This page follows a minibinder of 83 residues designed against a thiamine-binding protein domain-containing protein from Campylobacterales. The structures and the outcomes described here are all computed, read from predicted models and judged at the binding interface; none was measured.

Target: MSLSVLVEFAMFPTSPDGRDGAGVSGGVSKIIDMIDKSGVPYKLTPMGTVFECGSMKDALGVIEKAYECLDDCERVYSSLKFDIRKDKSNRLTSKIASVEKTLGREVKH

Starting design: ESPEDRRVRRRLRRLGASPRDIDEFLEERAPYPYAYVQYIEEVMLGSEGKAEAIREFEQFAAAVRRSQPALARLVRALIRRLQ

Folding the sequences together gives this model.
Amino acid sequence: MSLSVLVEFAMFPTSPDGRDGAGVSGGVSKIIDMIDKSGVPYKLTPMGTVFECGSMKDALGVIEKAYECLDDCERVYSSLKFDIRKDKSNRLTSKIASVEKTLGREVKH
Amino acid sequence: ESPEDRRVRRRLRRLGASPRDIDEFLEERAPYPYAYVQYIEEVMLGSEGKAEAIREFEQFAAAVRRSQPALARLVRALIRRLQ
Repeated sequence: MSLSVLVEFAMFPTSPDGRDGAGVSGGVSKIIDMIDKSGVPYKLTPMGTVFECGSMKDALGVIEKAYECLDDCERVYSSLKFDIRKDKSNRLTSKIASVEKTLGREVKH
Repeated sequence: ESPEDRRVRRRLRRLGASPRDIDEFLEERAPYPYAYVQYIEEVMLGSEGKAEAIREFEQFAAAVRRSQPALARLVRALIRRLQ
């Protein structure tokens, strides 16, 4: 049985944490970098990061790693949505072109 | 301007944000701008009074002051309206 777990989530600090800076050193940028390096298909949107995993365990694992990027923060806000389909896969790969338009740069497929 | 940006603009206007603060926030191109708006709305709806909302927003403005100064200004303006 194949499973497609599509996740839309955002996670960011809501208290001062000493990592409030631009670029990859900021907590939100660290989360996006972790997702990129994980190899899961993902898309950046204004509402959050959308990514796809083959199991709930893998999806929840990505979310746990995202929190680890912010574990020195007093308060963190997160929103999380799931769309789970049995016998589906690769639902997300068709979105890469829209990310290139939004960012004005090429993004690997 | 996308339909989503127009909806977010209306949402922030209902919360009392000025058109200028909204413009600067949207132009800042912060990560997850619409998720930040969702958080602001939930603080306004979920707080047990103005003092709690002000405390939450003071913390949030401080959290984003350097990385997202336009967002921080918008939030501080909301604090002033609550006072």

The starting design sat across a strand-rich face of the target and reached a neighbouring helix. At one end, binder residues P31 and Y32 lay in a loop: both touched the target's V28, and Y32 also reached A10 and G48 and hydrogen-bonded to T49. The helix that followed ran along the target's strands. There Y34 and A35 met M47, Y36 met F12, and Y39 covered F12, T14 and Y77, while Q38 and E42 each hydrogen-bonded to Y77. A second binder helix placed F60 against F12 and T14, A63 against T14 and S15, and E56 in a salt bridge with R75. Just past it, R66 hydrogen-bonded to the backbone of D20.

The first mutant carried two edits, E to V at position 42 and S to M at position 67. Predicted binding was far weaker than for the starting design, which stayed the reference. E42 had held the target's Y77 by a hydrogen bond and by contact, whereas S67 had only grazed G21. The mutant's pose was too uncertain to read new contacts from. One possible reason is that valine cannot hydrogen-bond through its side chain as glutamate did, but the two edits were not separated.

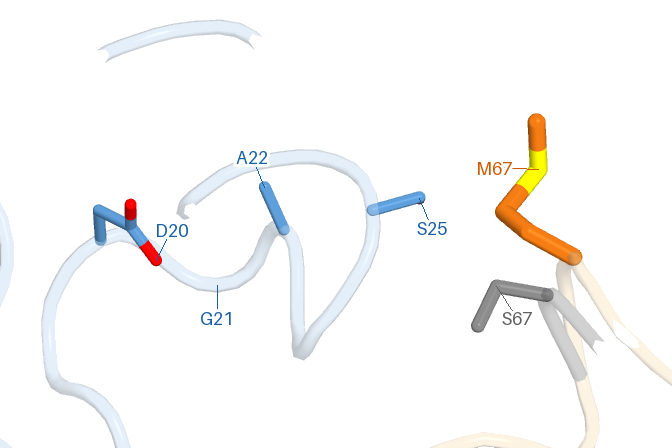
S to M at position 67, with the target's D20, G21, A22 and S25; the old side chain is gray, the new one orange and the target blue. Here and below, any dashes link polar atoms that lie close in one sampled model; the text counts only contacts that most of the models share.

Next came V to A at position 64 together with R to T at position 66. The pair brought a large predicted gain and became the new reference. V64 had made no lasting contact, and A64 only brushed the target's V24. T66 gave up the arginine's hydrogen bond to the backbone of D20. The new contacts appeared nearby instead: binder F60 now reached V24, and Q68 touched S25 and hydrogen-bonded to its backbone. Smaller side chains at 64 and 66 may have let this end of the binder sit closer, though which edit mattered more is unknown.

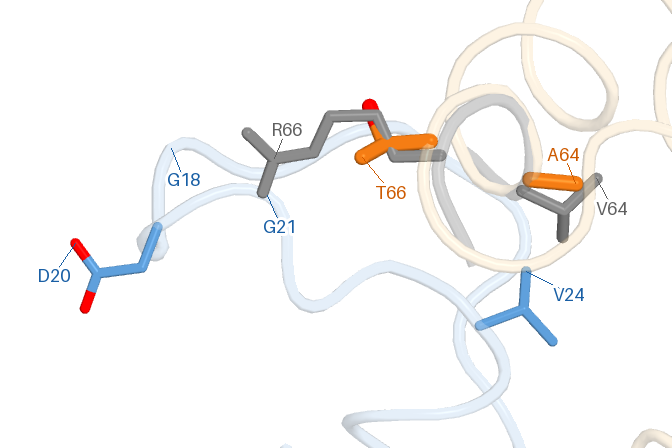
V to A at position 64 and R to T at position 66, near the target's G18, D20, G21 and V24.

Another mutant combined Y to H at position 39 with F to I at position 60. It was predicted to be severely damaging, so the reference did not change. Y39 had covered the target's F12, T14 and Y77; F60 had touched F12, T14 and V24, and its backbone had bonded to that of T14. No trustworthy pose remained to show what replaced these contacts. Both edits removed a large aromatic side chain from a greasy, aromatic patch, which may be why the loss was so large.

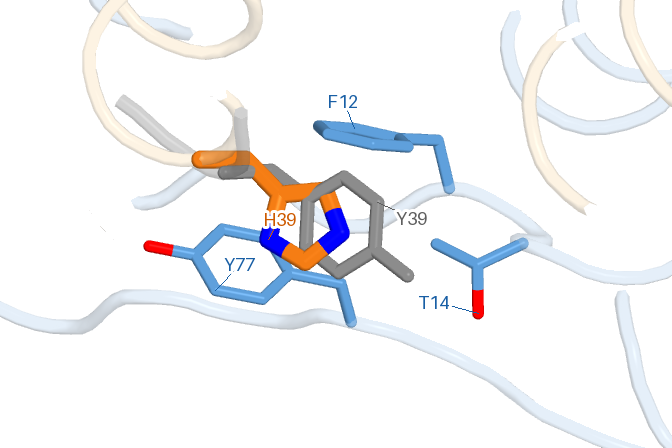
Y to H at position 39, facing the target's F12, T14 and Y77.

Two arginines were then tried at once, Y to R at position 32 and Q to R at position 59. Computed binding went down sharply, and the reference was kept. Y32 had nestled among the target's A10, V28, I32, G48 and T49. R32 still touched V28 and G48 and hydrogen-bonded to T49 and to the backbone of G48, but it no longer reached A10 or I32. R59 gained a salt bridge with E74, yet this did not rescue the mutant. A likely reason is that a charged side chain suits the nonpolar surroundings of position 32 poorly.

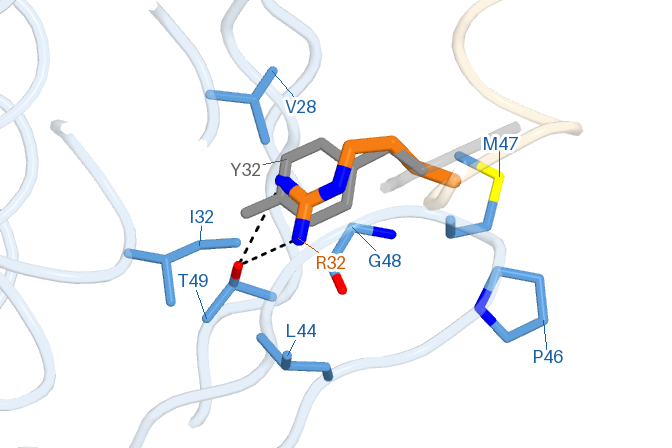
Y to R at position 32, among the target's V28, I32, L44, P46, M47, G48 and T49.

Y to L at position 39 was paired with A to G at position 62. The outcome was a clear predicted loss, and the reference stood. L39 kept the target's F12 and Y77 but let go of T14, which Y39 had also covered. At 62, glycine merely skimmed P16, where alanine had made proper contact. Leucine is greasy but smaller than tyrosine and not aromatic, which may account for part of the loss; the glycine may have added to it.

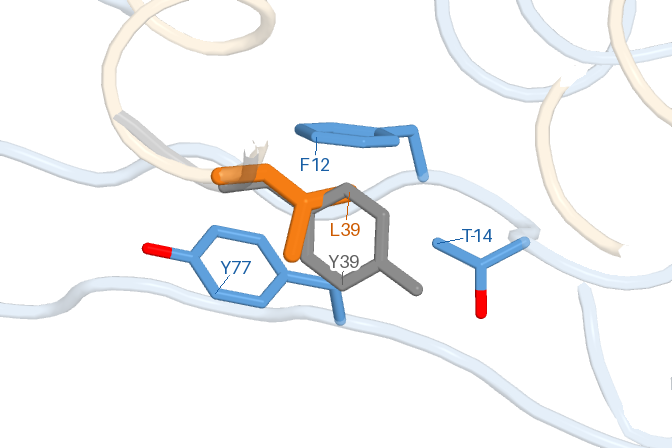
Y to L at position 39, beside the target's F12, T14 and Y77.

A to F at position 35 was made alone. It brought a large predicted loss, leaving the reference in place. A35 had touched only the target's M47, while F35 spread over A10, F12, M47, Y77, S78 and S79. More contact therefore came with a much worse result, and the contact list alone does not explain it. The phenylalanine is far bulkier than alanine, so crowding is a reasonable guess.

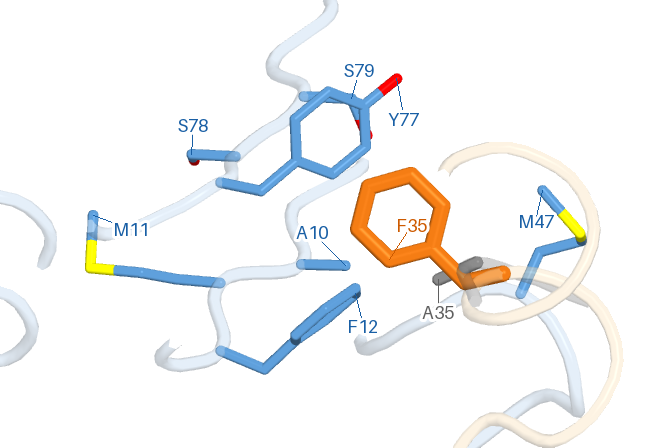
A to F at position 35, with the target's A10, M11, F12, M47, Y77, S78 and S79.

Y to R at position 39 and E to K at position 56 were tested together. This mutant, too, was predicted to bind far more weakly, and the reference carried on. Y39 had its usual place over the target's F12, T14 and Y77, and E56 had formed a salt bridge with R75. The new pose could not be trusted. Both edits brought positive charge close to the positively charged R75, so repulsion is a plausible cause.

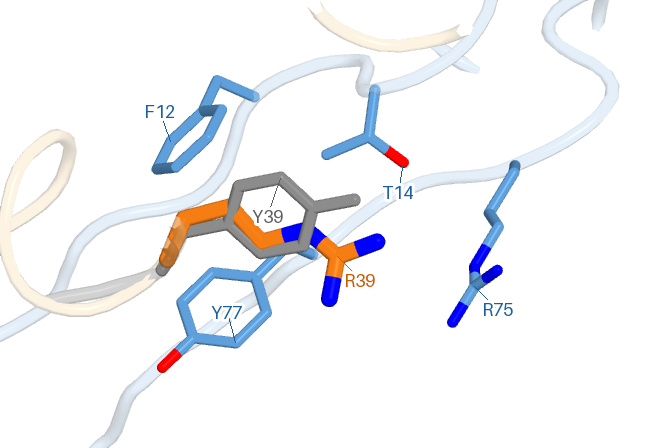
Y to R at position 39, laid onto the earlier design's pose, with the target's F12, T14, R75 and Y77.

The following mutant had P to I at position 33 and E to S at position 56. Predicted binding was stronger, and this design became the reference. I33 stayed against the target's P46 and added a backbone-to-backbone hydrogen bond with it. S56 replaced the salt bridge to R75 with a hydrogen bond. Proline's backbone is more limited in hydrogen bonding than that of other residues, so the new bond at 33 may have helped, but the share due to each edit is not known.

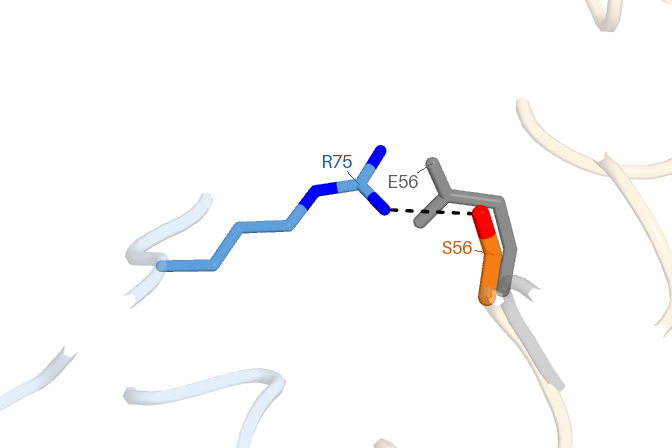
E to S at position 56, opposite the target's R75.

E to W at position 42 was a single edit. It was predicted to be tolerated, with binding about level, and the reference was retained. E42 had by now been resting against the target's Y77, and W42 did the same; binder Y39 also came to touch R75. An aromatic ring can sit well beside tyrosine, which fits the lack of harm.

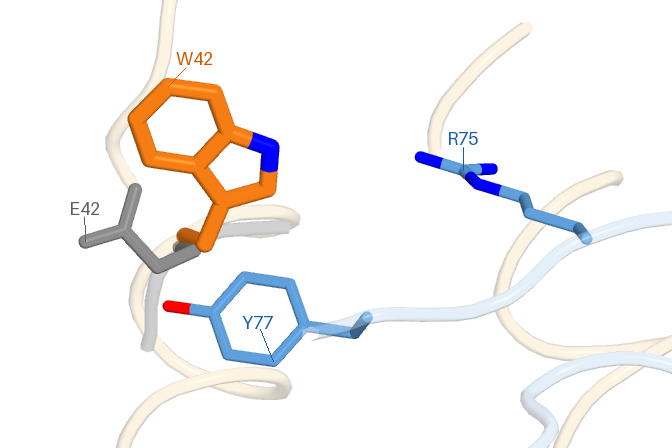
E to W at position 42, near the target's R75 and Y77.

Y to H at position 39 returned, this time with F to A at position 60. The pair was predicted to be highly damaging, and the reference held. In the reference, Y39 covered the target's F12, T14 and Y77 and hydrogen-bonded to R75, while F60 touched F12, T14 and V24. No dependable pose was left. Alanine is far smaller than phenylalanine, so lost nonpolar contact at 60 probably contributed, alongside the change at 39.

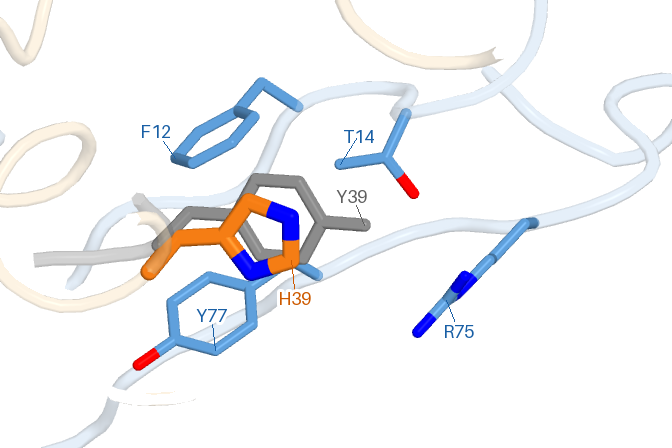
Y to H at position 39, with the target's F12, T14, R75 and Y77.

Then A to N at position 35 was joined with Y to F at position 39. Computed binding dropped steeply; the reference was unchanged. N35 left the target's M47 for A10 and F12 and hydrogen-bonded to S79. F39 still lay against F12, T14, Y77 and R75 but lost the hydrogen bond to R75. Binder I33 also lost both its contact and its backbone bond with P46. Phenylalanine lacks tyrosine's hydroxyl, which could explain the lost bond to R75, but not how much of the drop belongs to each edit.

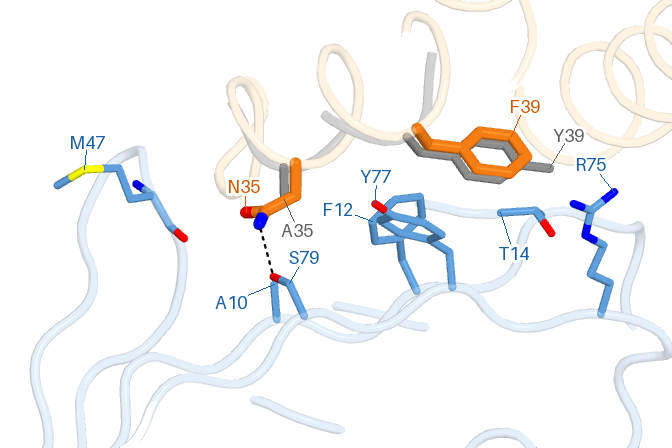
A to N at position 35 and Y to F at position 39, with the target's A10, F12, T14, M47, R75, Y77 and S79.

Q to L at position 59 and A to T at position 63 followed. Together they gave a plain predicted loss, and the reference remained. Q59 had touched the target's S15 and hydrogen-bonded to E74; L59 touched S15 and P16 without that bond. T63 reached P13, S15, G23 and V24 and hydrogen-bonded to the backbone of S15, but the backbone bond that A63 had shared with V24 was gone. Leucine cannot replace glutamine's polar contact, one possible reason for the loss.

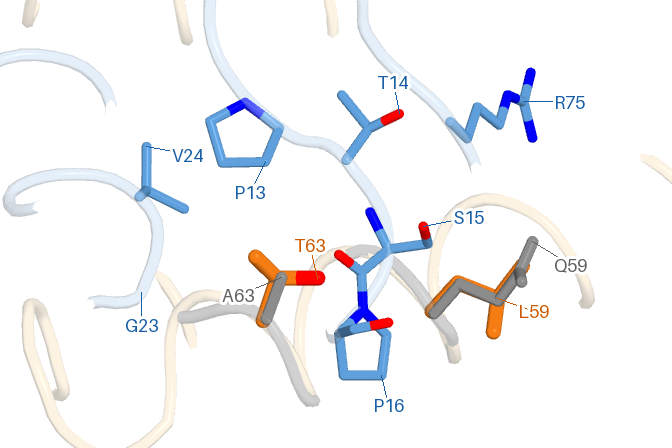
Q to L at position 59 and A to T at position 63, around the target's P13, T14, S15, P16, G23, V24 and R75.

I to Y at position 33 was tried alone. It was a predicted loss of moderate size, so the reference persisted. Y33 still rested against the target's P46 but no longer shared a backbone hydrogen bond with it, and binder Q38 lost its bond to S79. Tyrosine's greater bulk may have disturbed the local fit.

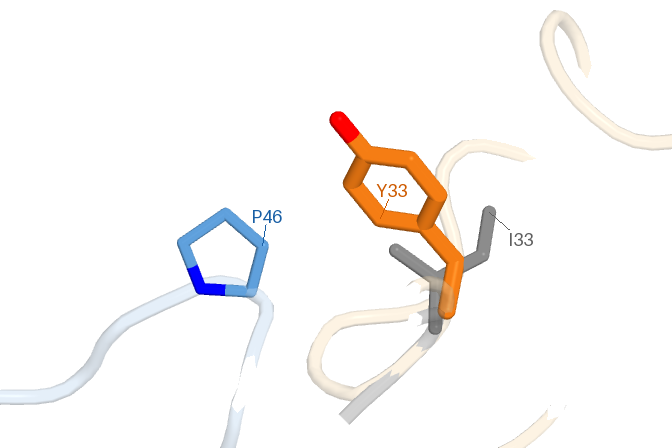
I to Y at position 33, against the target's P46.

Y to H at position 39 was also combined with F to L at position 60. Predicted binding was much weaker, and the reference was not replaced. This pose could be read: H39 still touched the target's F12, T14 and Y77 but lost the hydrogen bond to R75. L60 kept T14, including the backbone bond, and lost F12 and V24. Leucine's smaller, non-aromatic side chain may cover this patch less well, though the histidine could be equally to blame.

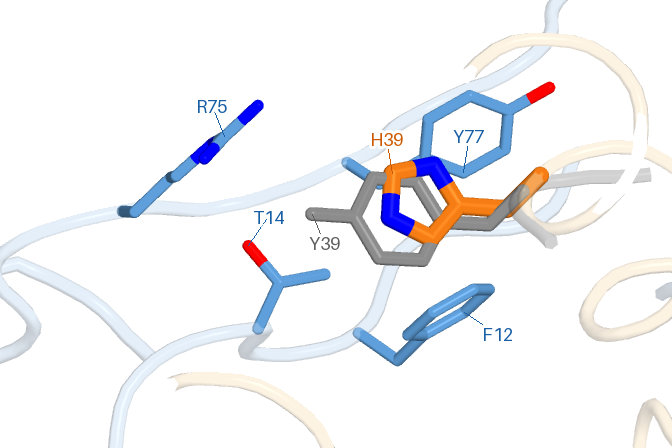
Y to H at position 39, with the target's F12, T14, R75 and Y77.

A to D at position 35 came with F to A at position 60. It was another large predicted loss, and the reference stayed put. D35 exchanged the target's M47 for A10 and a hydrogen bond to S79. A60 kept only its backbone bond with T14, and binder I33 again lost P46. A charged aspartate in a largely nonpolar spot, and a much smaller side chain at 60, are both likely contributors.

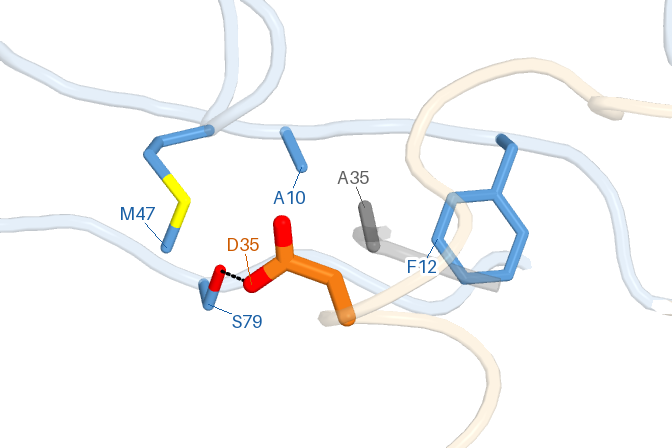
A to D at position 35, near the target's A10, F12, M47 and S79.

I to S at position 33 was a lone edit. It was predicted to be advantageous and became the new reference. S33 gave up the isoleucine's side-chain contact with the target's P46 but kept the backbone hydrogen bond, and binder Y39 gained contact with R75. The small serine seems to have preserved what mattered here, the backbone bond, without needing the greasy contact.

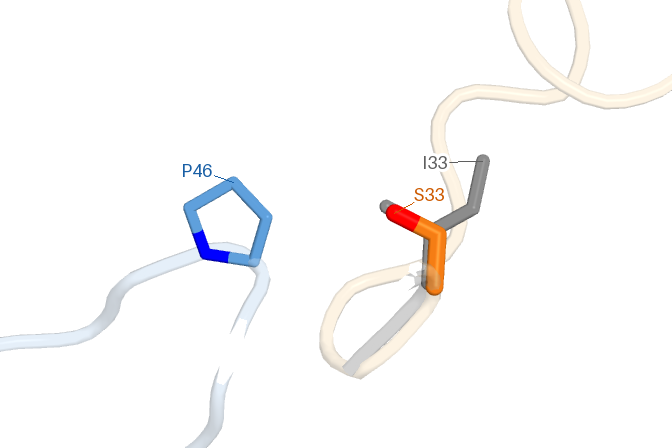
I to S at position 33, beside the target's P46.

Finally, F to N at position 60 was paired with S to H at position 67. Computed binding fell heavily, and the reference survived. N60 touched only the target's V24, losing F12, T14 and the backbone bond with T14. H67 lost the hydrogen bond that S67 had made to S25. Binder Y39 also lost R75, while Y32 gained backbone bonds with T45 and P46. Polar asparagine is a poor stand-in for phenylalanine in a nonpolar patch, a probable part of the loss.

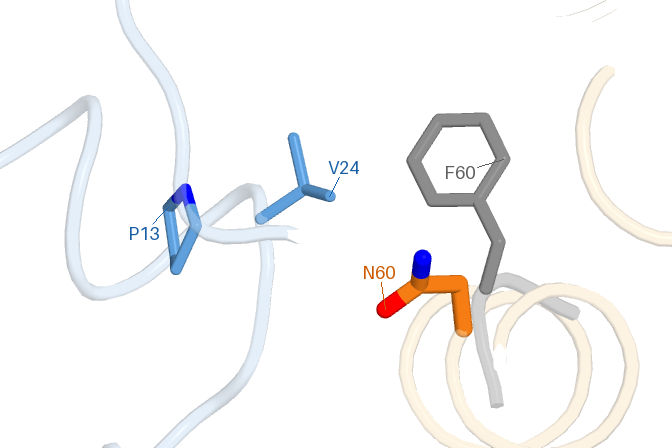
F to N at position 60, with the old binder laid onto the new pose and the target's P13 and V24 drawn.

The best design was therefore the one with S at position 33, carrying A64, T66 and S56 from the earlier gains. Its predicted binding was far stronger than that of the starting design.

Final design: ESPEDRRVRRRLRRLGASPRDIDEFLEERAPYSYAYVQYIEEVMLGSEGKAEAIRSFEQFAAAARTSQPALARLVRALIRRLQ

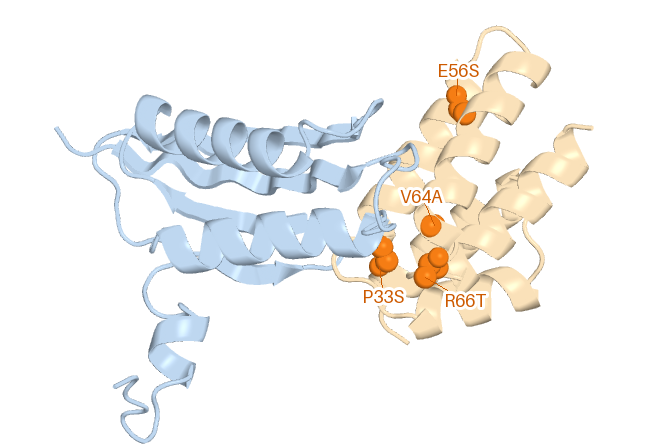
The whole final complex, with the target pale blue, the binder pale orange and the side chains that differ from the start shown as orange spheres.

The predictions favor a binder that sets aromatic side chains against the target's F12, T14 and Y77. Y39 and F60 appear to carry much of this: every mutant that changed either was predicted to be worse, though always alongside a second edit. Tyrosine at 39 also hydrogen-bonds to R75, and positive charge near R75 is best avoided; at 56, a small polar serine was compatible with a gain. Y32 suits the mostly nonpolar pocket around A10, V28 and I32, where arginine did poorly in a paired test. Position 35 favors small, uncharged alanine: phenylalanine alone was strongly unfavorable, and asparagine and aspartate fared badly in pairs. At 33, a small side chain that keeps the backbone bond to P46 is preferred to a bulky tyrosine. Position 42 is more forgiving, since tryptophan matched glutamate beside Y77. Near S25, S67 and Q68 offer useful polar contacts, and small residues at 64 and 66 accompanied a large predicted gain.